Side-chain changes in a minibinder against a MoaD family protein

This site on a MoaD family protein from Thermoprotei posed a problem of mixed chemistry: aromatic and aliphatic side chains lay among glutamates and arginines. A binder had to cover the nonpolar groups while leaving the charged ones either water or a polar partner. All structures and effects described here came from computation, and none was measured in the laboratory.

Target sequence: MNIKVRYYALFRELVRRSEEVLSLRDDTSLKELLNELARKYPKLGSFIDSGAYIVLRNSHPISDADLKTALKEGDVVDLMPPSSGGSIEVRLLRKDDNVSLDELIREVKTVNGIETSGAVAIYVGFVKGVVNGVKVRELVYESNEEFTLRALNRILQEVVAKNDRIKAVKVLHRVGSYRQGDEVFYVIVAGVSRRDVIPALTEIVERVKHETGIWKLEIRDDGSYWVLGDGVRVRSEGSNTS

Starting binder, 73 residues: NITIDEIIREMMRLLGVLFEIGANEEEVEEAIEEIRRLLEQYQRQNGEEVKEAVDELLEQFTRNAYYILESVQ

Here is the predicted structure of the unmutated complex.
């Protein structure tokens, strides 16, 4: 069957077109269509996987509960970012994904409504080399990625909803294995003034550590430890120290 | 004996399953109870020195599992 997809606002920019027609299997659901678009367009995929979108089928809004509904020949699907609050982006990164802070700063300074803003706050977390006098060889981040992306997006939506002077927020977090000095966690907040962006940055950093199901395994010279949100460490059974 | 690694991996697996099926309250509560049983076993094997970690893990899993209910609207 043939389905038309139309892209709006930021999503139009991410896919570099306003619409396209897709040929799909006859019993394809809206959820299956969204998953295919996430694979086809990786940047759009971050928004789809985190639930940061509004979807319409034939001009009718579709809730998460109705995503399993089968599509029909000639259906029109509209896909757009949420209409409220500032610009939000969440991403999970692999080792070979490049990050440019200059580009991230430039991006947040181009969002709608930025004209009244004068502040950007940035947090960069990187792998420590020594903890409690012991050398850290490796830090491993693991998560269920769909859950984590949804949780990250919810944190940012709540922060933006609480303060309309926050105009853009981005969270990028690496998953996988990393060594001393590797950058693994980025938070960027743009808004009207320092009094808006610094408290928002602090809240985001703290909530990401506790609410997103990202698990941290610290591989040290004296063994391996799971690091919990409050800094409590519990020794991994796979941590042979010889 | 059950290891903390096995419990943490089970937590990740259960969160993935609960998210994929769009779990209801009963299914979320069953997952929390299963993790509670595993953590109680781990605590019995390892004594009082692991109590703080056990309590924190259960609290974090419970919070994450209930997020799934809040996300299904």
């Amino acid at each position: 069957m043939n389905i038309k997809v139309r892209y709006y606002a930021l999503f139009r920019e991410l896919v570099r077109r306003s619409e396209e027609v897709l040929s799909l299997r006859d019993d394809t659901s809206l959820k299956e269509l969204l998953n295919e678009l996430a694979r086809k367009y990786p940047k759009l995929g971050s928004f789809i996987d985190s639930g940061a979108y509004i979807v319409l089928r034939n001009s009718h809004p579709i809730s998460d509960a109705d995503l399993k509904t089968a599509l029909k020949e000639g259906d029109v699907v509209d896909l757009m970012p949420p209409s409220s609050g500032g610009s939000i982006e969440v991403r999970l990164l692999r080792k070979d994904d490049n990050v440019s802070l200059d580009e991230l700063i430039r991006e947040v300074k181009t969002v709608n409504g930025i004209e009244t803003s004068g502040a950007v706050a940035i947090y960069v977390g990187f792998v420590k080399g020594v903890v409690n006098g012991v050398k850290v060889r490796e830090l491993v981040y693991e998560s269920n990625e769909e859950f984590t992306l949804r949780a990250l997006n919810r944190i940012l939506q709540e922060v933006v909803a609480k303060n309309d002077r926050i105009k853009a927020v981005k969270v990028l977090h690496r998953v996988g294995s990393y060594r001393q000095g590797d950058e693994v966690f980025y938070v960027i907040v743009a808004g009207v003034s320092r009094r808006d962006v610094i408290p928002a940055l602090t809240e985001i950093v703290e909530r990401v550590k506790h609410e997103t199901g990202i698990w941290k395994l610290e591989i040290r010279d004296d063994g391996s430890y799971w690091v919990l949100g409050d800094g409590v460490r519990v020794r991994s059974e796979g941590s042979n120290t010889s | 004996n059950i290891t903390i690694d096995e419990i943490i991996r089970e937590m990740m697996r259960l969160l993935g399953v609960l998210f994929e099926i769009g779990a209801n309250e009963e299914e979320v509560e069953e997952a929390i109870e299963e993790i509670r049983r595993l953590l109680e076993q781990y605590q019995r094997q390892n004594g009082e020195e692991v109590k703080e970690a056990v309590d924190e893990l259960l609290e974090q899993f419970t919070r994450n599992a209930y997020y799934i209910l809040e996300s299904v609207q």

The binder began with two helices against the target. From helix 1, I8, M11 and M12 met target W215, while D5 and R9 made polar contacts. From helix 3, N64, Y67 and I68 gathered around target F147. Each mutant was made from the best design so far and compared with it.

1. I8->W gave a predicted loss. The isoleucine in binder helix 1 had rested against target W215 and W226. The mutant could not be placed reliably on the target, so its contacts were unknown, though a bulky indole may have fitted poorly beside two other tryptophans. I8 was retained.

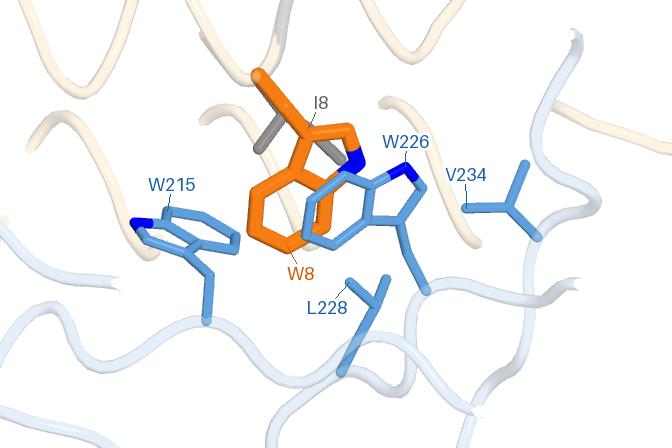
I8->W is laid onto the earlier design's pose near target W215, W226, L228 and V234, with the old side chain gray, the new one orange and target residues blue. Dashes in these pictures mark polar contacts in a single prediction; the discussion ignores those that don't recur across predictions.

2. I68->M made no appreciable difference to the prediction. In binder helix 3, methionine leaned on target F147 as isoleucine had, suggesting that either nonpolar shape would serve. Binder E70 lost its packing and salt bridge with target R154, without an evident net cost. The change was not kept.

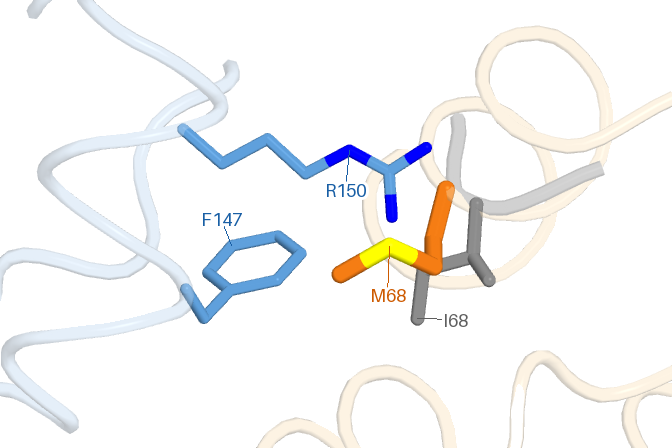
I68->M is shown with target F147 and R150, the old binder laid onto the new pose.

3. With L57->P, the prediction stayed about level. The leucine in binder helix 3 had touched target W215 and L228; proline reached only L228, and binder E56 lost contact with target V232. Proline lacks a backbone NH and usually strains a helix, and the contacts did not explain why it was tolerated. L57 stayed.

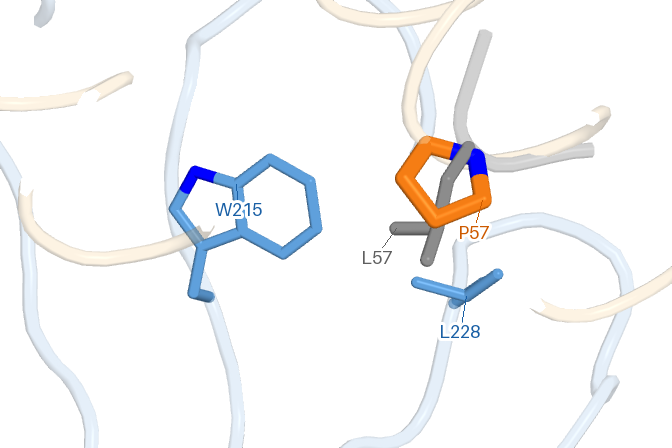
L57->P is shown beside target W215 and L228.

4. D5->S and R9->S together brought a predicted loss. In binder helix 1, S5 preserved the hydrogen bonds to target W226 and S236 and lay against W226, but lacked the aspartate's bond to the backbone of target E237. S9 had no lasting contact in place of the arginine's salt bridge to target E142. The serines were probably too short to maintain this polar network, although the cost could not be assigned to either alone. Both were dropped.

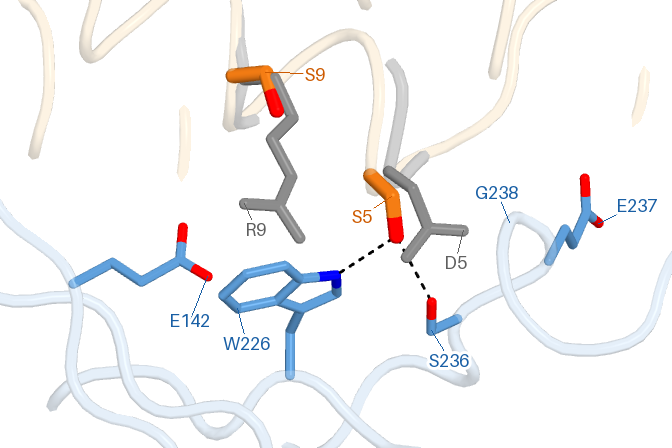
D5->S and R9->S are shown with target E142, W226, S236, E237 and G238.

5. N64->L and S71->L, both in binder helix 3, produced a large predicted gain. N64 had touched only target F147, whereas L64 also reached E211, G213 and W215. S71 had lacked a stable partner, but L71 lay against target F147, R150, A151 and R154. The leucines plausibly buried more of the aromatic rings and the hydrocarbon stems of the charged residues, though their separate shares were unknown. Among other shifts, binder Q60 gained a hydrogen bond to target W215, and binder L15 took up contact with that ring as L57 lost it. Both changes were carried forward.

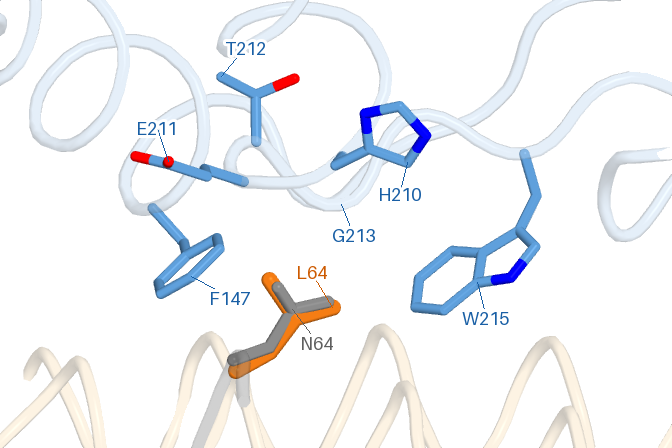
N64->L is shown among target F147, H210, E211, T212, G213 and W215.

6. I21->K combined with E52->H led to a large predicted loss. I21, in binder helix 1, had only grazed target K68, and its replacement held no persistent contact. In helix 3, E52 had rested on target V232, which histidine scarcely reached. Binder M12 and L15 also lost some packing. A new positive charge near target K68 may have been unfavorable, but these modest contact differences did not account for the size of the loss or identify the change responsible. Neither was kept.

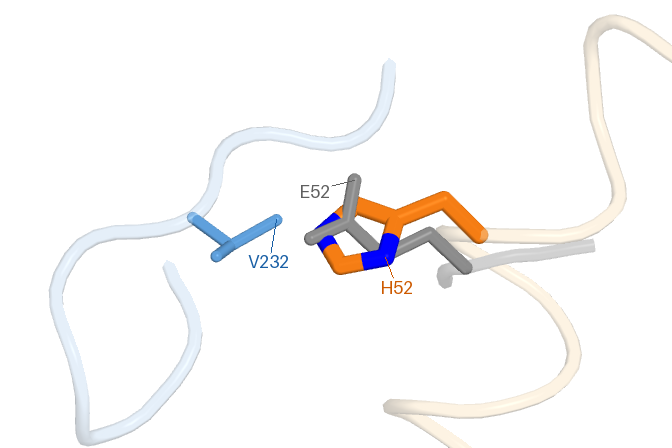
E52->H is shown next to target V232.

7. Y67->I yielded a predicted gain. In the best design so far, this tyrosine in binder helix 3 lay against target A151; isoleucine met F147 and E211 instead. A compact aliphatic group may have fitted better between binder L64 and L71. Helix 1 contacts shifted too: binder F19 replaced L15 on target F147, R9 reached target W226, and M12 left target E142 and S143 for W226. I67 was carried forward.

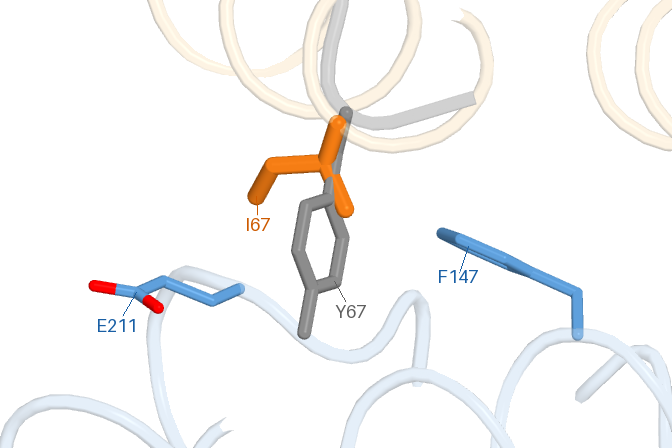
Y67->I is shown with target F147 and E211, the old binder laid onto the new pose.

8. A53->F and I68->Y, in binder helix 3, gave neither a predicted gain nor a loss. Alanine had touched only target V234, while phenylalanine also spread over W226, L228, V232 and R233. The tyrosine, however, barely brushed target F147, where isoleucine had been seated. The effects may have cancelled, or both may have been small. The pair was set aside.

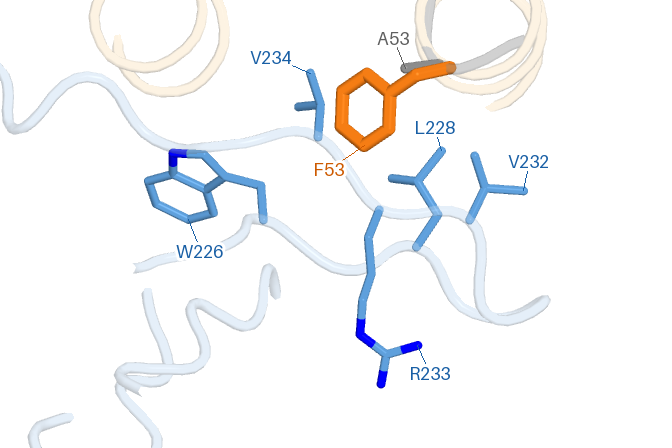
A53->F is shown with target W226, L228, V232, R233 and V234, the old binder laid onto the new pose.

9. E52->Y left the prediction essentially unchanged. Glutamate and tyrosine both lay against target V232 from binder helix 3, so the ring found no additional partner and the negative charge appeared dispensable. That made simple loss of this charge an unlikely explanation for mutant 6. E52 remained.

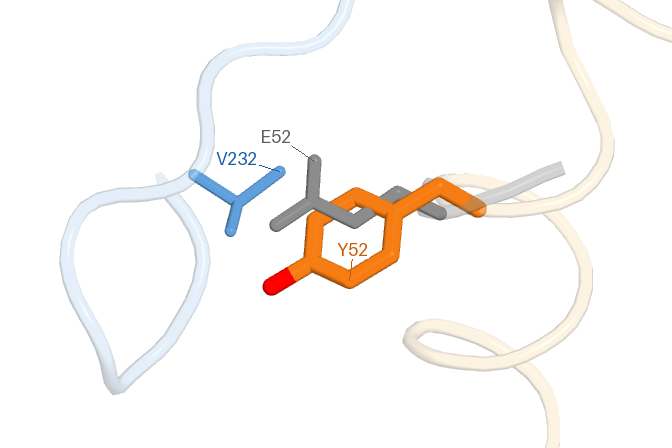
E52->Y is shown beside target V232.

10. G16->R was predicted to be about neutral. Despite its length, arginine at this position in binder helix 1 made only glancing contact with target N144, as glycine had. It formed no salt bridge with the target, and binder F19 lost contact with target R150. The glycine stayed.

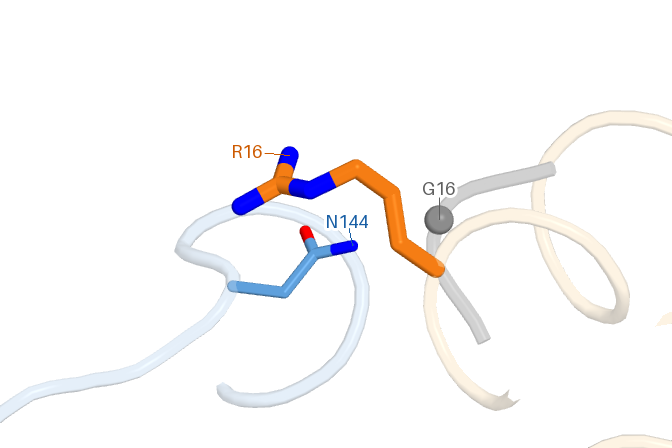
G16->R is shown near target N144.

11. After I68->V, the prediction was much the same. Valine, one carbon smaller, still reached target F147 from binder helix 3, while binder L15 replaced F19 on that ring. Together with mutant 2, this suggested that binder position 68 accepted nonpolar side chains of several sizes. I68 was retained.

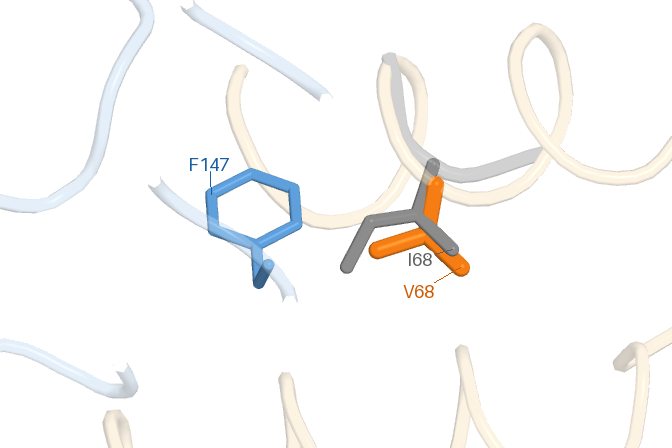
I68->V is shown with target F147, the old binder laid onto the new pose.

12. L71->I had little predicted effect. In binder helix 3, isoleucine maintained the contacts with target F147, R150 and A151, but gave up the one with R154 and a backbone hydrogen bond to R150. Nonpolar cover of the first three residues may have been sufficient. The leucine was kept.

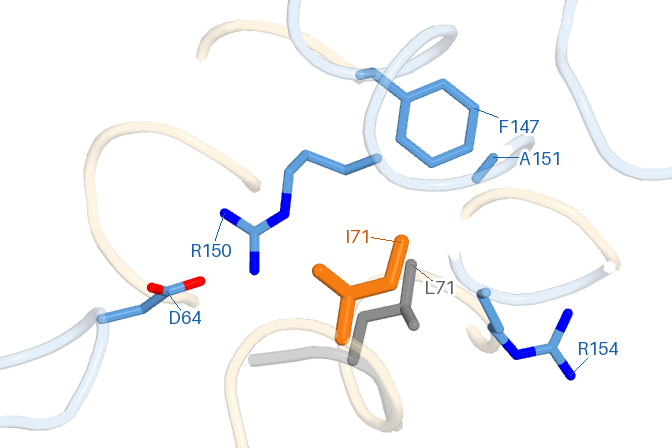
L71->I is shown with target D64, F147, R150, A151 and R154, the old binder laid onto the new pose.

13. I8->W, now in a binder carrying L64, I67 and L71, resulted in a predicted loss. This time the tryptophan could be placed: it touched target W215 and W226, as isoleucine had, and added L228. Binder L64 gained contact with target W215, but binder R9 and M12 lost target W226, and binder E52 lost target V232. As suspected for mutant 1, the ring may have been too bulky for its surroundings. I8 again stayed.

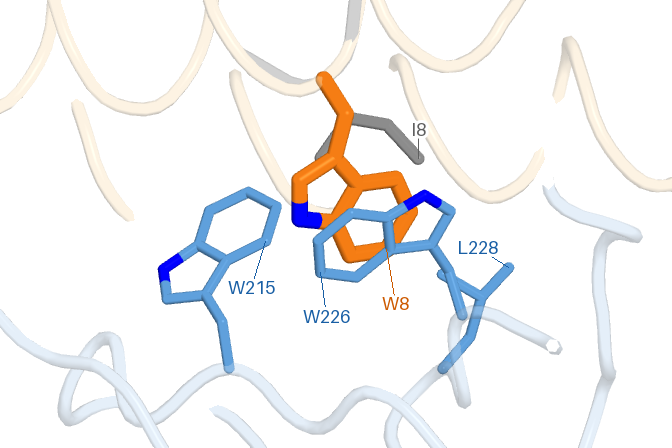
I8->W is shown with target W215, W226 and L228, the old binder laid onto the new pose.

14. F19->L gave a predicted gain. From binder helix 1, leucine touched the same target residues as phenylalanine: E146, F147 and R150. Binder R9 and M12 left target W226, with M12 returning to target E142 and S143 and gaining a backbone hydrogen bond to N144. Binder E56 also no longer sat close to the like charge of target D230. The smaller side chain may have let the helix settle better, but several of these shifts had also appeared in neutral mutants, so the cause was uncertain. L19 was carried forward.

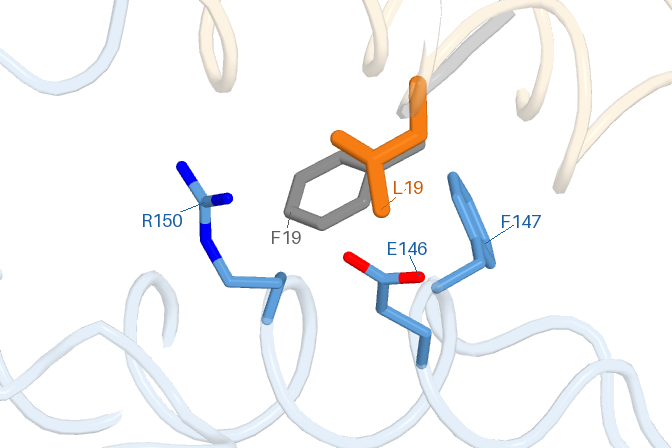
F19->L is shown with target E146, F147 and R150, the old binder laid onto the new pose.

15. L64->F brought no clear predicted gain or loss. In binder helix 3, phenylalanine kept the leucine's contacts with target F147, E211, G213 and W215 but not T212. Elsewhere, binder E20 formed a salt bridge with target K68. The site seemed to have room for a ring without preferring one, and L64 was retained.

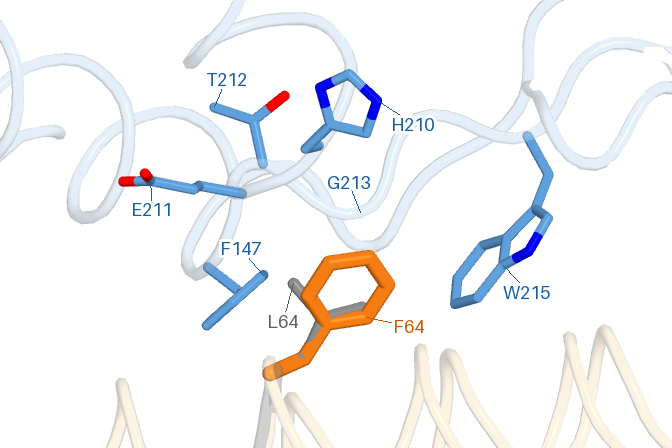
L64->F is shown among target F147, H210, E211, T212, G213 and W215.

The best design overall was mutant 14, which carried F19->L, N64->L, Y67->I and S71->L. It showed a large predicted gain over the start, and its interface was modelled with confidence.

Final binder sequence: NITIDEIIREMMRLLGVLLEIGANEEEVEEAIEEIRRLLEQYQRQNGEEVKEAVDELLEQFTRLAYIILELVQ

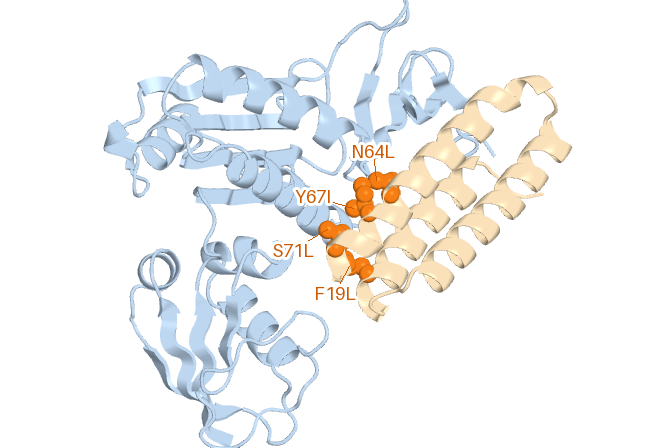
The whole final complex is shown with the target pale blue, the binder pale orange and the side chains that differ from the start as orange spheres.

Against this target, the predictions favored medium-sized aliphatic side chains around F147 and W215. Binder L64 spanned both rings and, as a pair with L71, gave the largest gain. Isoleucine at binder position 67 and leucine at 19 did better than the aromatic residues they replaced. There was latitude for phenylalanine at 64, isoleucine at 71, and methionine or valine at 68. In helix 1, I8, M11, M12 and L15 covered target W215, although only I8 was varied.

The predictions also favored keeping the polar pair D5 and R9, which linked the binder to target W226, S236, E237 and E142. They argued against shortening both to serine, against tryptophan at binder position 8, and against combining lysine at 21 with histidine at 52. Larger side chains at binder positions 16, 52 and 53 (the last tested only alongside I68->Y) showed no predicted benefit, so fit appeared to matter more than bulk.